# Weighing substitutions in a minibinder against aspartate 1-decarboxylase

The target is aspartate 1-decarboxylase: MQIHLIKSKIHRVTVTGANLNYIGSITIDENLMDAANLVEGEKIQVVNNSNGERLETYAIPGERGSGEITLNGAAARKVSPGDILILMAYAIMTPEEAKTFQPKLVFPNEKNLLK

The starting minibinder is: LKRKIERILAFARSRGFQPSRSFVELARRLGNGEELTEFQNNAIAIALDSLFKRFFPERYGALMRELSGRRFANMREVAAFLATRLNEAVRASQ

Modelled complex:
């Protein structure tokens, strides 16, 4: 039996951009991705605390230290700059593996920066 | 496309740009002659968009209107278009 366990969470980041012109993705400051143990192309669950929308997309690294959180493509229709998001990723493992697994939880400041 | 991206990177680095690992790797693969996937070209296009917004914010709205008004066959064409416009802006700034 395998379960889905949260492996990564970036808690309460501010949307800095929304852009319809590209293939669906979310651009995330690479410093935040590193802190959350996220890789390029990883599936991201996005929860928009400002409007209640929930969507899935994949991660693209953004400029380090920029605080960038941009939704690209059709996902851009579900956000506005200034919206507050929670970004999550899940791993599949056995319950036994889950007993020692430690998710990476990141709590950025109001500029989407570490600390 | 390769040469324009290399010029753009040199300009951006001279202005303190901290490129993502993905962008550096994609630029390197272009330099090695690799044909990039649609996904990889999308990542390049997004990176070029971000650079234009960072360095030429007064012109960014006009660029986005032009981009939205054009039809492209694929993301490579989008990336090439953005690289051309960004390279023009870089040259005009020097």
């Amino acid at each position: 039996m395998q379960i889905h366990l949260i492996k990564s969470k970036i808690h309460r980041v501010t949307v800095t951009g929304a852009n319809l012109n590209y293939i669906g993705s979310i651009t995330i400051d690479e410093n935040l991705m590193d802190a959350a143990n996220l890789v390029e192309g990883e599936k991201i669950q996005v929860v928009n605390n400002s409007n209640g929308e929930r969507l899935e997309t994949y991660a693209i690294p953004g400029e380090r230290g920029s605080g960038e959180i941009t939704l690209n493509g059709a996902a851009a229709r579900k956000v506005s700059p200034g919206d507050i998001l929670i970004l999550m990723a899940y791993a599949i493992m056995t319950p036994e593996e889950a007993k020692t697994f430690q998710p990476k939880l990141v709590f950025p400041n109001e500029k989407n920066l570490l600390k | 496309l390769k040469r324009k991206i290399e010029r753009i990177l040199a300009f951006a680095r001279s202005r303190g740009f901290q490129p993502s690992r993905s962008f550096v790797e994609l630029a390197r693969r272009l330099g090695n002659g690799e044909e990039l996937t649609e996904f990889q070209n999308n990542a390049i296009a997004i990176a070029l968009d971000s650079l234009f917004k960072r360095f030429f914010p007064e012109r960014y709205g006009a660029l986005m209107r032009e981009l939205s008004g054009r039809r492209f066959a694929n993301m490579r064409e989008v990336a090439a278009f953005l690289a051309t416009r960004l390279n023009e802006a870089v040259r005009a700034s020097q």

All structures and binding effects described here come from computation, not from measurement.

## Candidate 1: Glu38Trp

Which label fits Glu38Trp: beneficial, detrimental or neutral?

Prediction: Detrimental. In the starting design, Glu38 in binder helix 3 rests against the target's Ile23. With tryptophan there, the binder cannot be placed on the target with confidence. A greasier side chain might seem a natural partner for isoleucine, but the large indole ring may not fit. The starting design remains the running best.

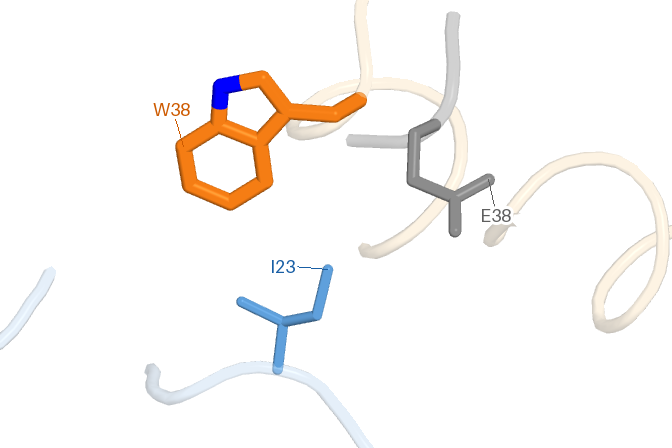
Glu38Trp beside target Ile23, with the old side chain in gray, the new one in orange and the target in blue. Here and below, any dashes link polar atoms that lie close in one sampled model; only those that persist from model to model count as bonds in the text.

## Candidate 2: Asp49Met

If we make Asp49Met, do we lose affinity?

Prediction: Yes, computed affinity falls sharply. Asp49, in binder helix 3, hydrogen-bonds to the target's Asn19 and Tyr22 and also lies against that tyrosine. The variant has no reliable binding mode. Methionine cannot reproduce a carboxylate's hydrogen bonds, which probably explains the loss. Asp49 stays.

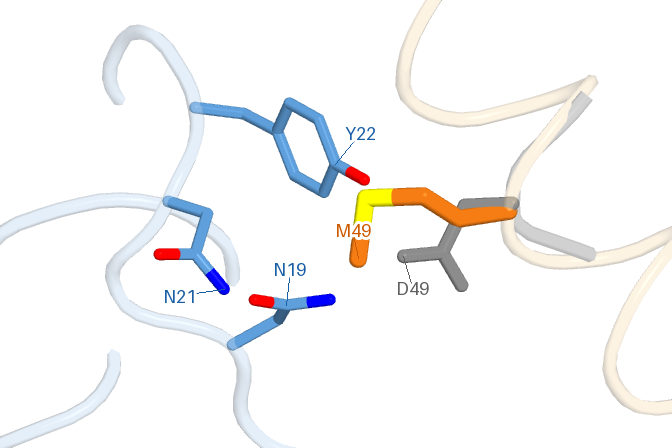
Asp49Met, overlaid on the earlier design's pose, with target Asn19, Asn21 and Tyr22.

## Candidate 3: Gln18Glu

Is the Gln18Glu variant worth synthesizing if the goal is tighter binding?

Prediction: Probably not; modelled binding looks about the same. Gln18, in a binder loop, only grazes the target's Glu63 and Arg64, and glutamate makes no lasting contact. Elsewhere, binder Phe39 gains contact with target Ile60, while binder Ser20 leaves target Pro61. Binder Arg21 loses its backbone hydrogen bond to target Glu30 and its salt bridge to Asp34. These shifts do not readily explain a tie. The substitution is not kept.

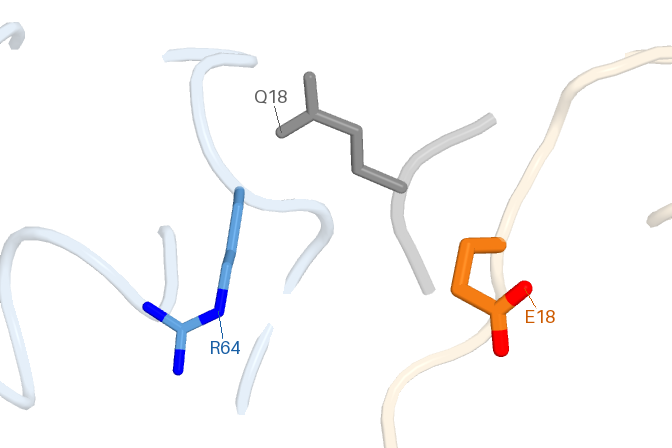
Gln18Glu, shown with target Arg64.

## Candidate 4: Asp49Trp

True or false: the Asp49Trp variant would outperform the running best in binding the target.

Prediction: False, it is expected to underperform badly. Removing the aspartate again takes away the group that bonds to target Asn19 and Tyr22, and no convincing complex emerges. Both a flexible and an aromatic replacement fare poorly, suggesting that this site needs a compact hydrogen-bond acceptor. The running best is unchanged.

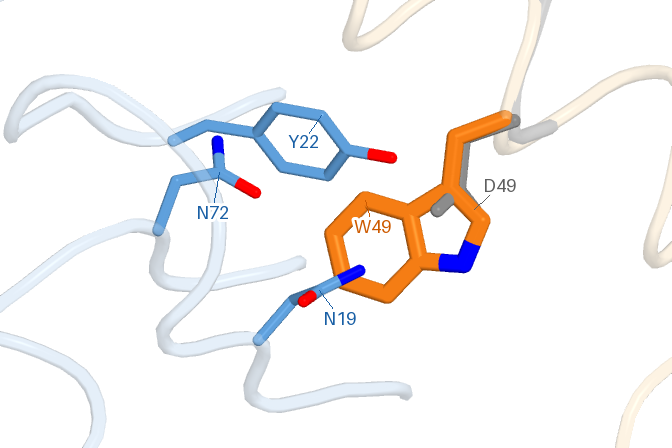
Asp49Trp, superimposed on the earlier design's pose, with target Asn19, Tyr22 and Asn72.

## Candidate 5: Ile46Val

Pick the word for the Ile46Val variant's binding: stronger or weaker?

Prediction: Stronger, as modelled. Ile46, in binder helix 3, sits against the target's Tyr22 and Asn72. Valine keeps both contacts and adds one with Ile60, on a target strand. It is still branched and hydrophobic but has one carbon fewer, which may let the helix settle more snugly. Ile46Val is carried forward as the running best.

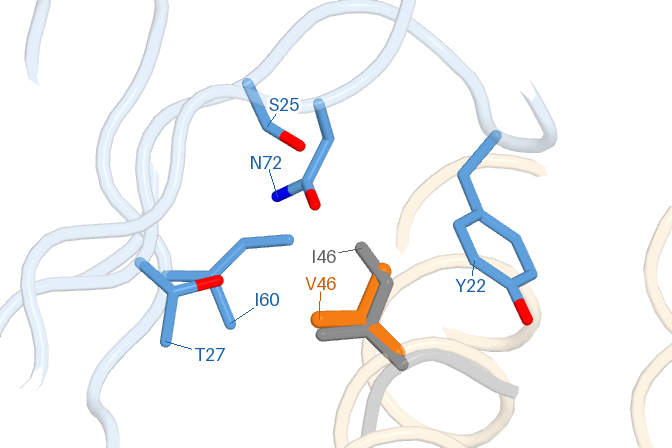
Ile46Val among target Tyr22, Ser25, Thr27, Ile60 and Asn72.

## Candidate 6: Lys53Phe

How does the Lys53Phe variant compare with the running best in affinity for the target?

Prediction: Its computed affinity falls far short. Lys53, in binder helix 3, only brushes the target's Thr16, yet the phenylalanine variant finds no dependable position on the target. So faint a contact does not account for so large a loss, though a rigid, nonpolar ring may be unwelcome here. Lys53 is retained.

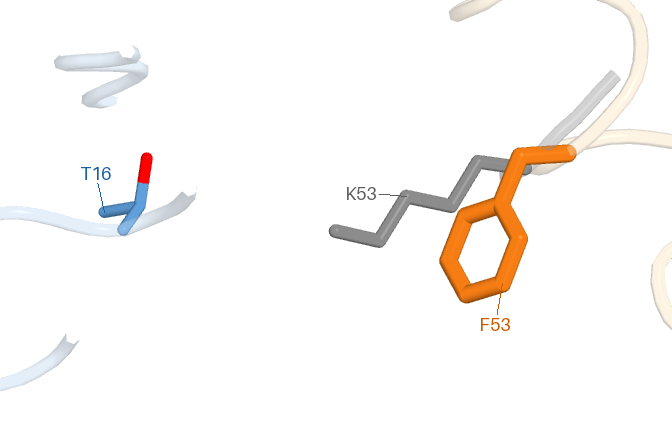
Lys53Phe, shown with target Thr16.

## Candidate 7: Ser20Asp

Choose one label for Ser20Asp: beneficial, detrimental or neutral?

Prediction: Strongly detrimental. In the running best, Ser20 in a binder loop nestles against the target's Glu30 and Pro61. With aspartate, the bound arrangement becomes uncertain. A plausible cause is that a larger, negatively charged side chain crowds this spot and repels Glu30. The serine stays.

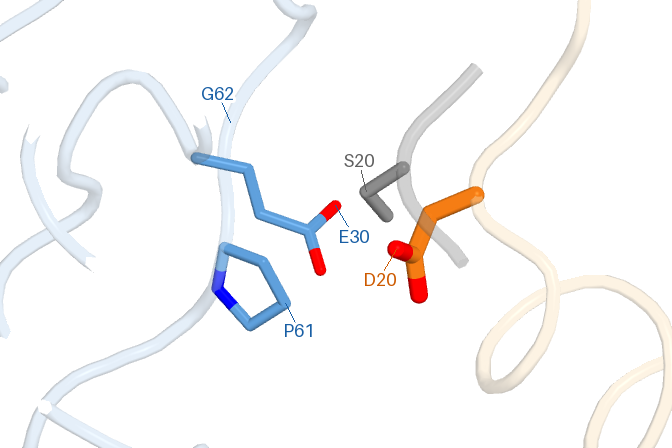
Ser20Asp with target Glu30, Pro61 and Gly62.

## Candidate 8: Ser50His

Do we lose affinity by making Ser50His?

Prediction: No, we are predicted to gain it. Ser50, in binder helix 3, hydrogen-bonds to the target's Glu68. Histidine bonds to both Glu63 and Glu68 and presses against each. Its longer reach and ring nitrogens seem well suited to spanning these acidic loop residues. The running best becomes Ile46Val/Ser50His.

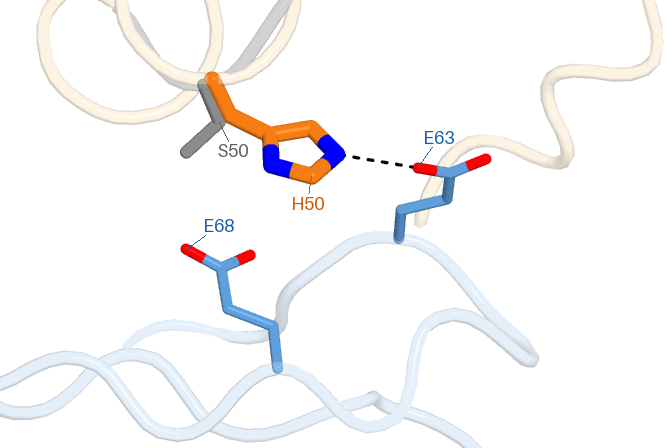
Ser50His with target Glu63 and Glu68.

## Candidate 9: Phe39Gln

For tighter binding, is the Phe39Gln variant worth making?

Prediction: No, it is expected to bind much worse. Phe39, in binder helix 3, leans on Tyr58 in a target strand, whereas the glutamine variant yields no trustworthy complex. A polar amide probably cannot replace the broad, nonpolar face that an aromatic ring offers the tyrosine. Phe39 is kept.

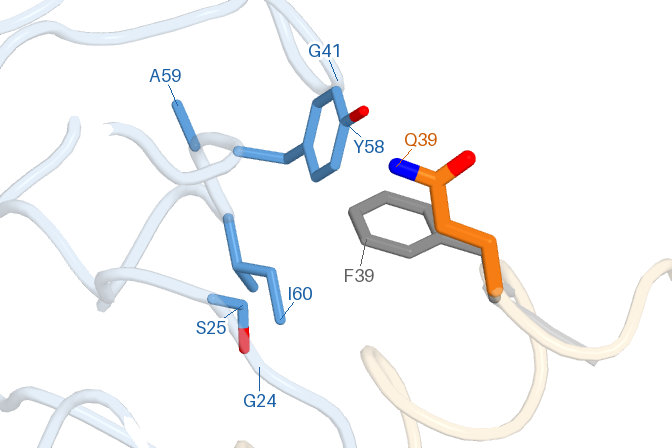
Phe39Gln, laid onto the earlier design's pose, with target residues including Ser25, Gly41, Tyr58 and Ile60.

## Candidate 10: Pro19Glu

True or false: Pro19Glu would bind the target better than the running best does.

Prediction: False, it is computed to underperform. Pro19, in a binder loop, hardly reaches the target's Glu30 and Arg64, and glutamate finds no steady partner. Its neighbors lose ground: binder Ser20 parts from target Glu30 and Pro61, and binder Arg21 no longer packs against Glu30. Proline's rigidity may hold this loop in shape, and an added negative charge near Glu30 could also hurt. The proline stays.

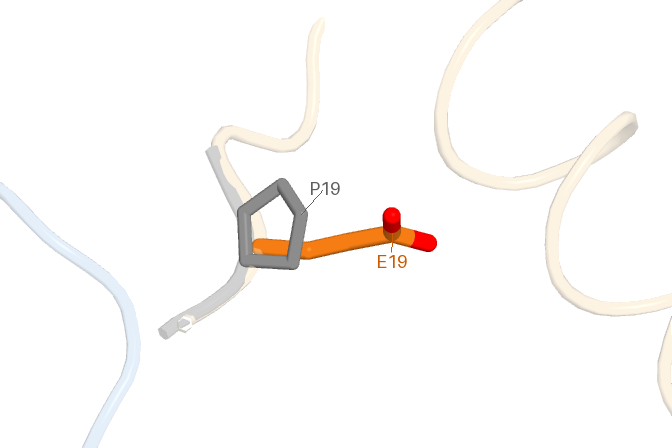
Pro19Glu, with no target residue near enough to be drawn.

## Candidate 11: Phe17Gln

Which word describes the Phe17Gln variant's binding: stronger or weaker?

Prediction: Weaker, as computed. Phe17, in a binder loop, lies against the target's Glu63, as does glutamine. However, binder His50 and Arg54 stop packing against Glu63, and binder Glu38 leaves target Ile23. New contacts from binder Gln18 to target Arg64 and from binder Phe39 to target Ile60 apparently do not compensate. A hydrophobic side chain may help organize this region, and Phe17 remains.

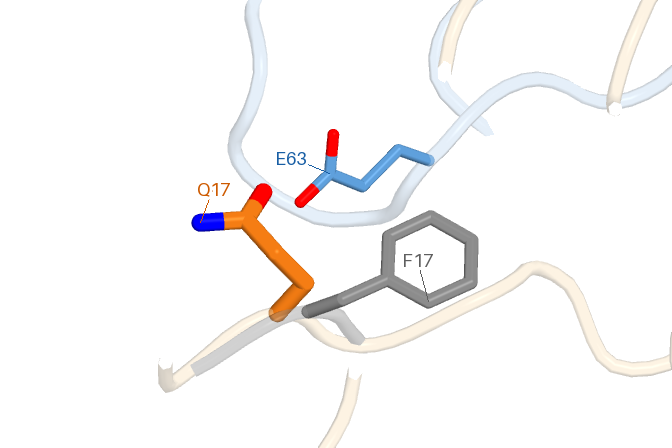
Phe17Gln beside target Glu63.

## Candidate 12: Asn42Trp

Where does the Asn42Trp variant stand against the running best in affinity?

Prediction: It is modelled to fall far below it. Asn42, in binder helix 3, touches the target's Ile23 and hydrogen-bonds to its backbone. Tryptophan leaves the binder without a well-defined placement. A backbone hydrogen bond demands close, precise approach, which a bulky ring would probably prevent. The substitution is dropped.

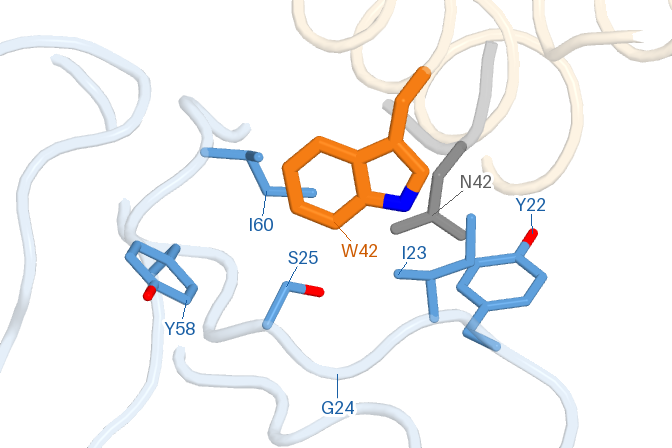
Asn42Trp with target Tyr22, Ile23, Gly24, Ser25, Tyr58 and Ile60.

## Candidate 13: Leu26His

Is Leu26His best labelled beneficial, detrimental or neutral?

Prediction: Strongly beneficial. Leu26, in binder helix 2, scarcely meets the target's Glu40, while histidine both rests against it and hydrogen-bonds to it. Binder Phe39 also gains contact with target Glu40 and Ile60. Some packing is lost, between binder Arg21, Ser22 and His50 and target Glu30, Pro61 and Glu63, respectively. Giving the Glu40 carboxylate a polar partner in place of a hydrocarbon likely outweighs those losses. The running best becomes Leu26His/Ile46Val/Ser50His.

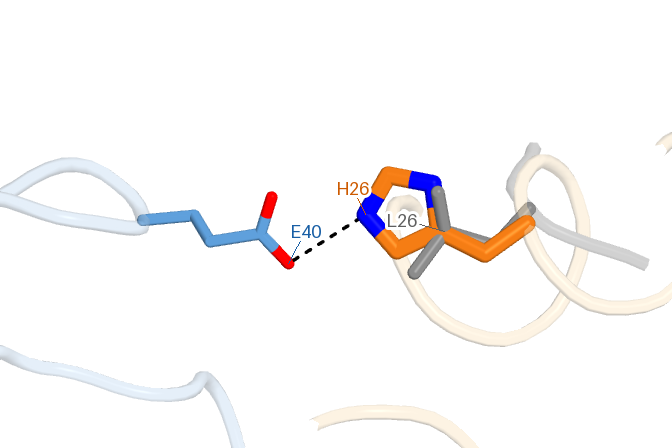
Leu26His beside target Glu40.

## Candidate 14: Phe17Leu

If we introduce Phe17Leu, does affinity drop?

Prediction: No, predicted affinity is roughly kept. Leucine lies against the target's Glu63 just as phenylalanine does, although binder Arg54 loses its packing there. Given the glutamine result, this suggests that hydrophobic character matters more at this loop position than aromaticity. With no clear gain, the running best keeps Phe17.

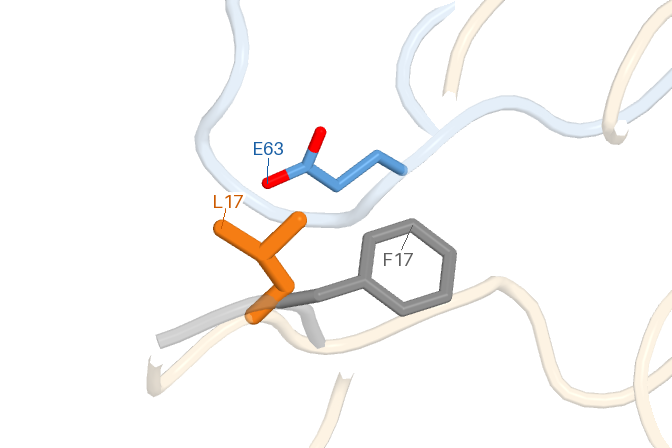
Phe17Leu, shown with target Glu63.

## Candidate 15: Phe39Trp

Would the Phe39Trp variant be worth synthesizing for tighter binding?

Prediction: Probably not; computed binding is essentially unchanged. Binder Phe39 now contacts the target's Glu40, Gly41, Tyr58 and Ile60. Tryptophan gives up Glu40, keeps the others and adds Ser25 and Ala59, while binder Ser22 regains target Pro61. This patch appears to accept either aromatic ring without rewarding the larger one. Phe39 stays.

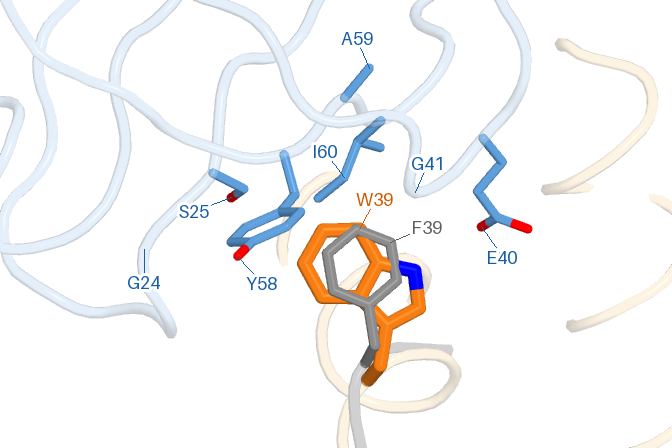
Phe39Trp with target residues including Ser25, Glu40, Gly41, Tyr58, Ala59 and Ile60.

## Candidate 16: Phe17Trp

True or false: the Phe17Trp variant would outperform the running best.

Prediction: False, it is expected to bind less well. Tryptophan still touches the target's Glu63, but the adjoining binder loop loosens. Binder Gln18 loses its backbone-to-backbone hydrogen bond with target Arg64, and binder Ser20 loses both its contact with target Glu30 and its bond to the Pro61 backbone. Binder Ser22, Phe39 and Val78 gain packing with target Glu40, Ser25 and Tyr22, respectively, seemingly without making up the difference. The larger ring may push the loop out of place. It is not adopted.

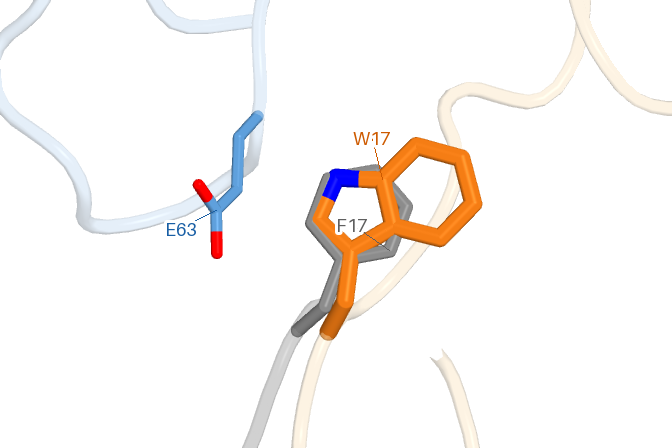
Phe17Trp next to target Glu63.

## The resulting design

The best design overall is Leu26His/Ile46Val/Ser50His. It is predicted to bind far better than the starting design, and its interface is modelled with confidence.

Its sequence is: LKRKIERILAFARSRGFQPSRSFVEHARRLGNGEELTEFQNNAIAVALDHLFKRFFPERYGALMRELSGRRFANMREVAAFLATRLNEAVRASQ

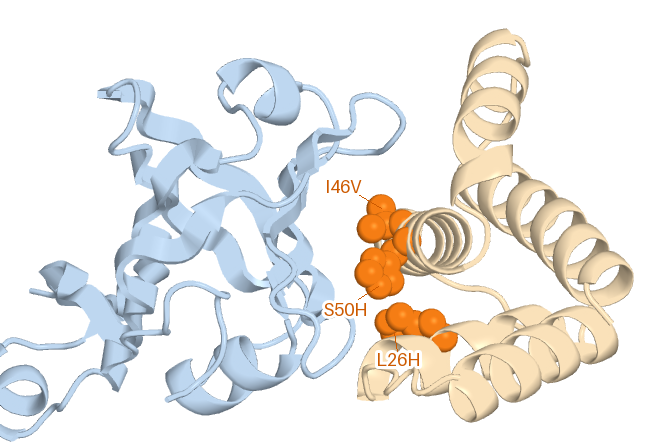
The whole final complex, with the target in pale blue, the binder in pale orange and the Leu26His/Ile46Val/Ser50His side chains as orange spheres.

## What this target wants from a binder

The predictions favor an interface built around binder helix 3. Position 39 suits an aromatic ring, phenylalanine or tryptophan, against the target's Tyr58 and Ile60. Position 46 suits a small hydrophobic side chain, with valine preferred to isoleucine among target Tyr22, Ile60 and Asn72. Compact polar groups are favored at binder Asn42 and Asp49, the first bonding to the target's Ile23 backbone and the second to its Asn19 and Tyr22.

Around this core, the predictions favor hydrogen-bond donors and positive charges facing the target's acidic residues. Binder His26 pairs with target Glu40, and binder His50 with target Glu63 and Glu68. The binder's Arg21 forms salt bridges to target Glu30 and Asp34, and its Arg54 to target Glu63, although neither arginine is varied here. The binder loop does best with a hydrophobic residue such as phenylalanine or leucine at 17, proline at 19 and serine at 20.

The predictions disfavor acidic residues at binder positions 19 and 20, glutamine at 17 or 39, methionine at 49, and tryptophan at 17, 38, 42 or 49. They also disfavor phenylalanine in place of Lys53, a reminder that a residue making little contact with the target is not necessarily free to change.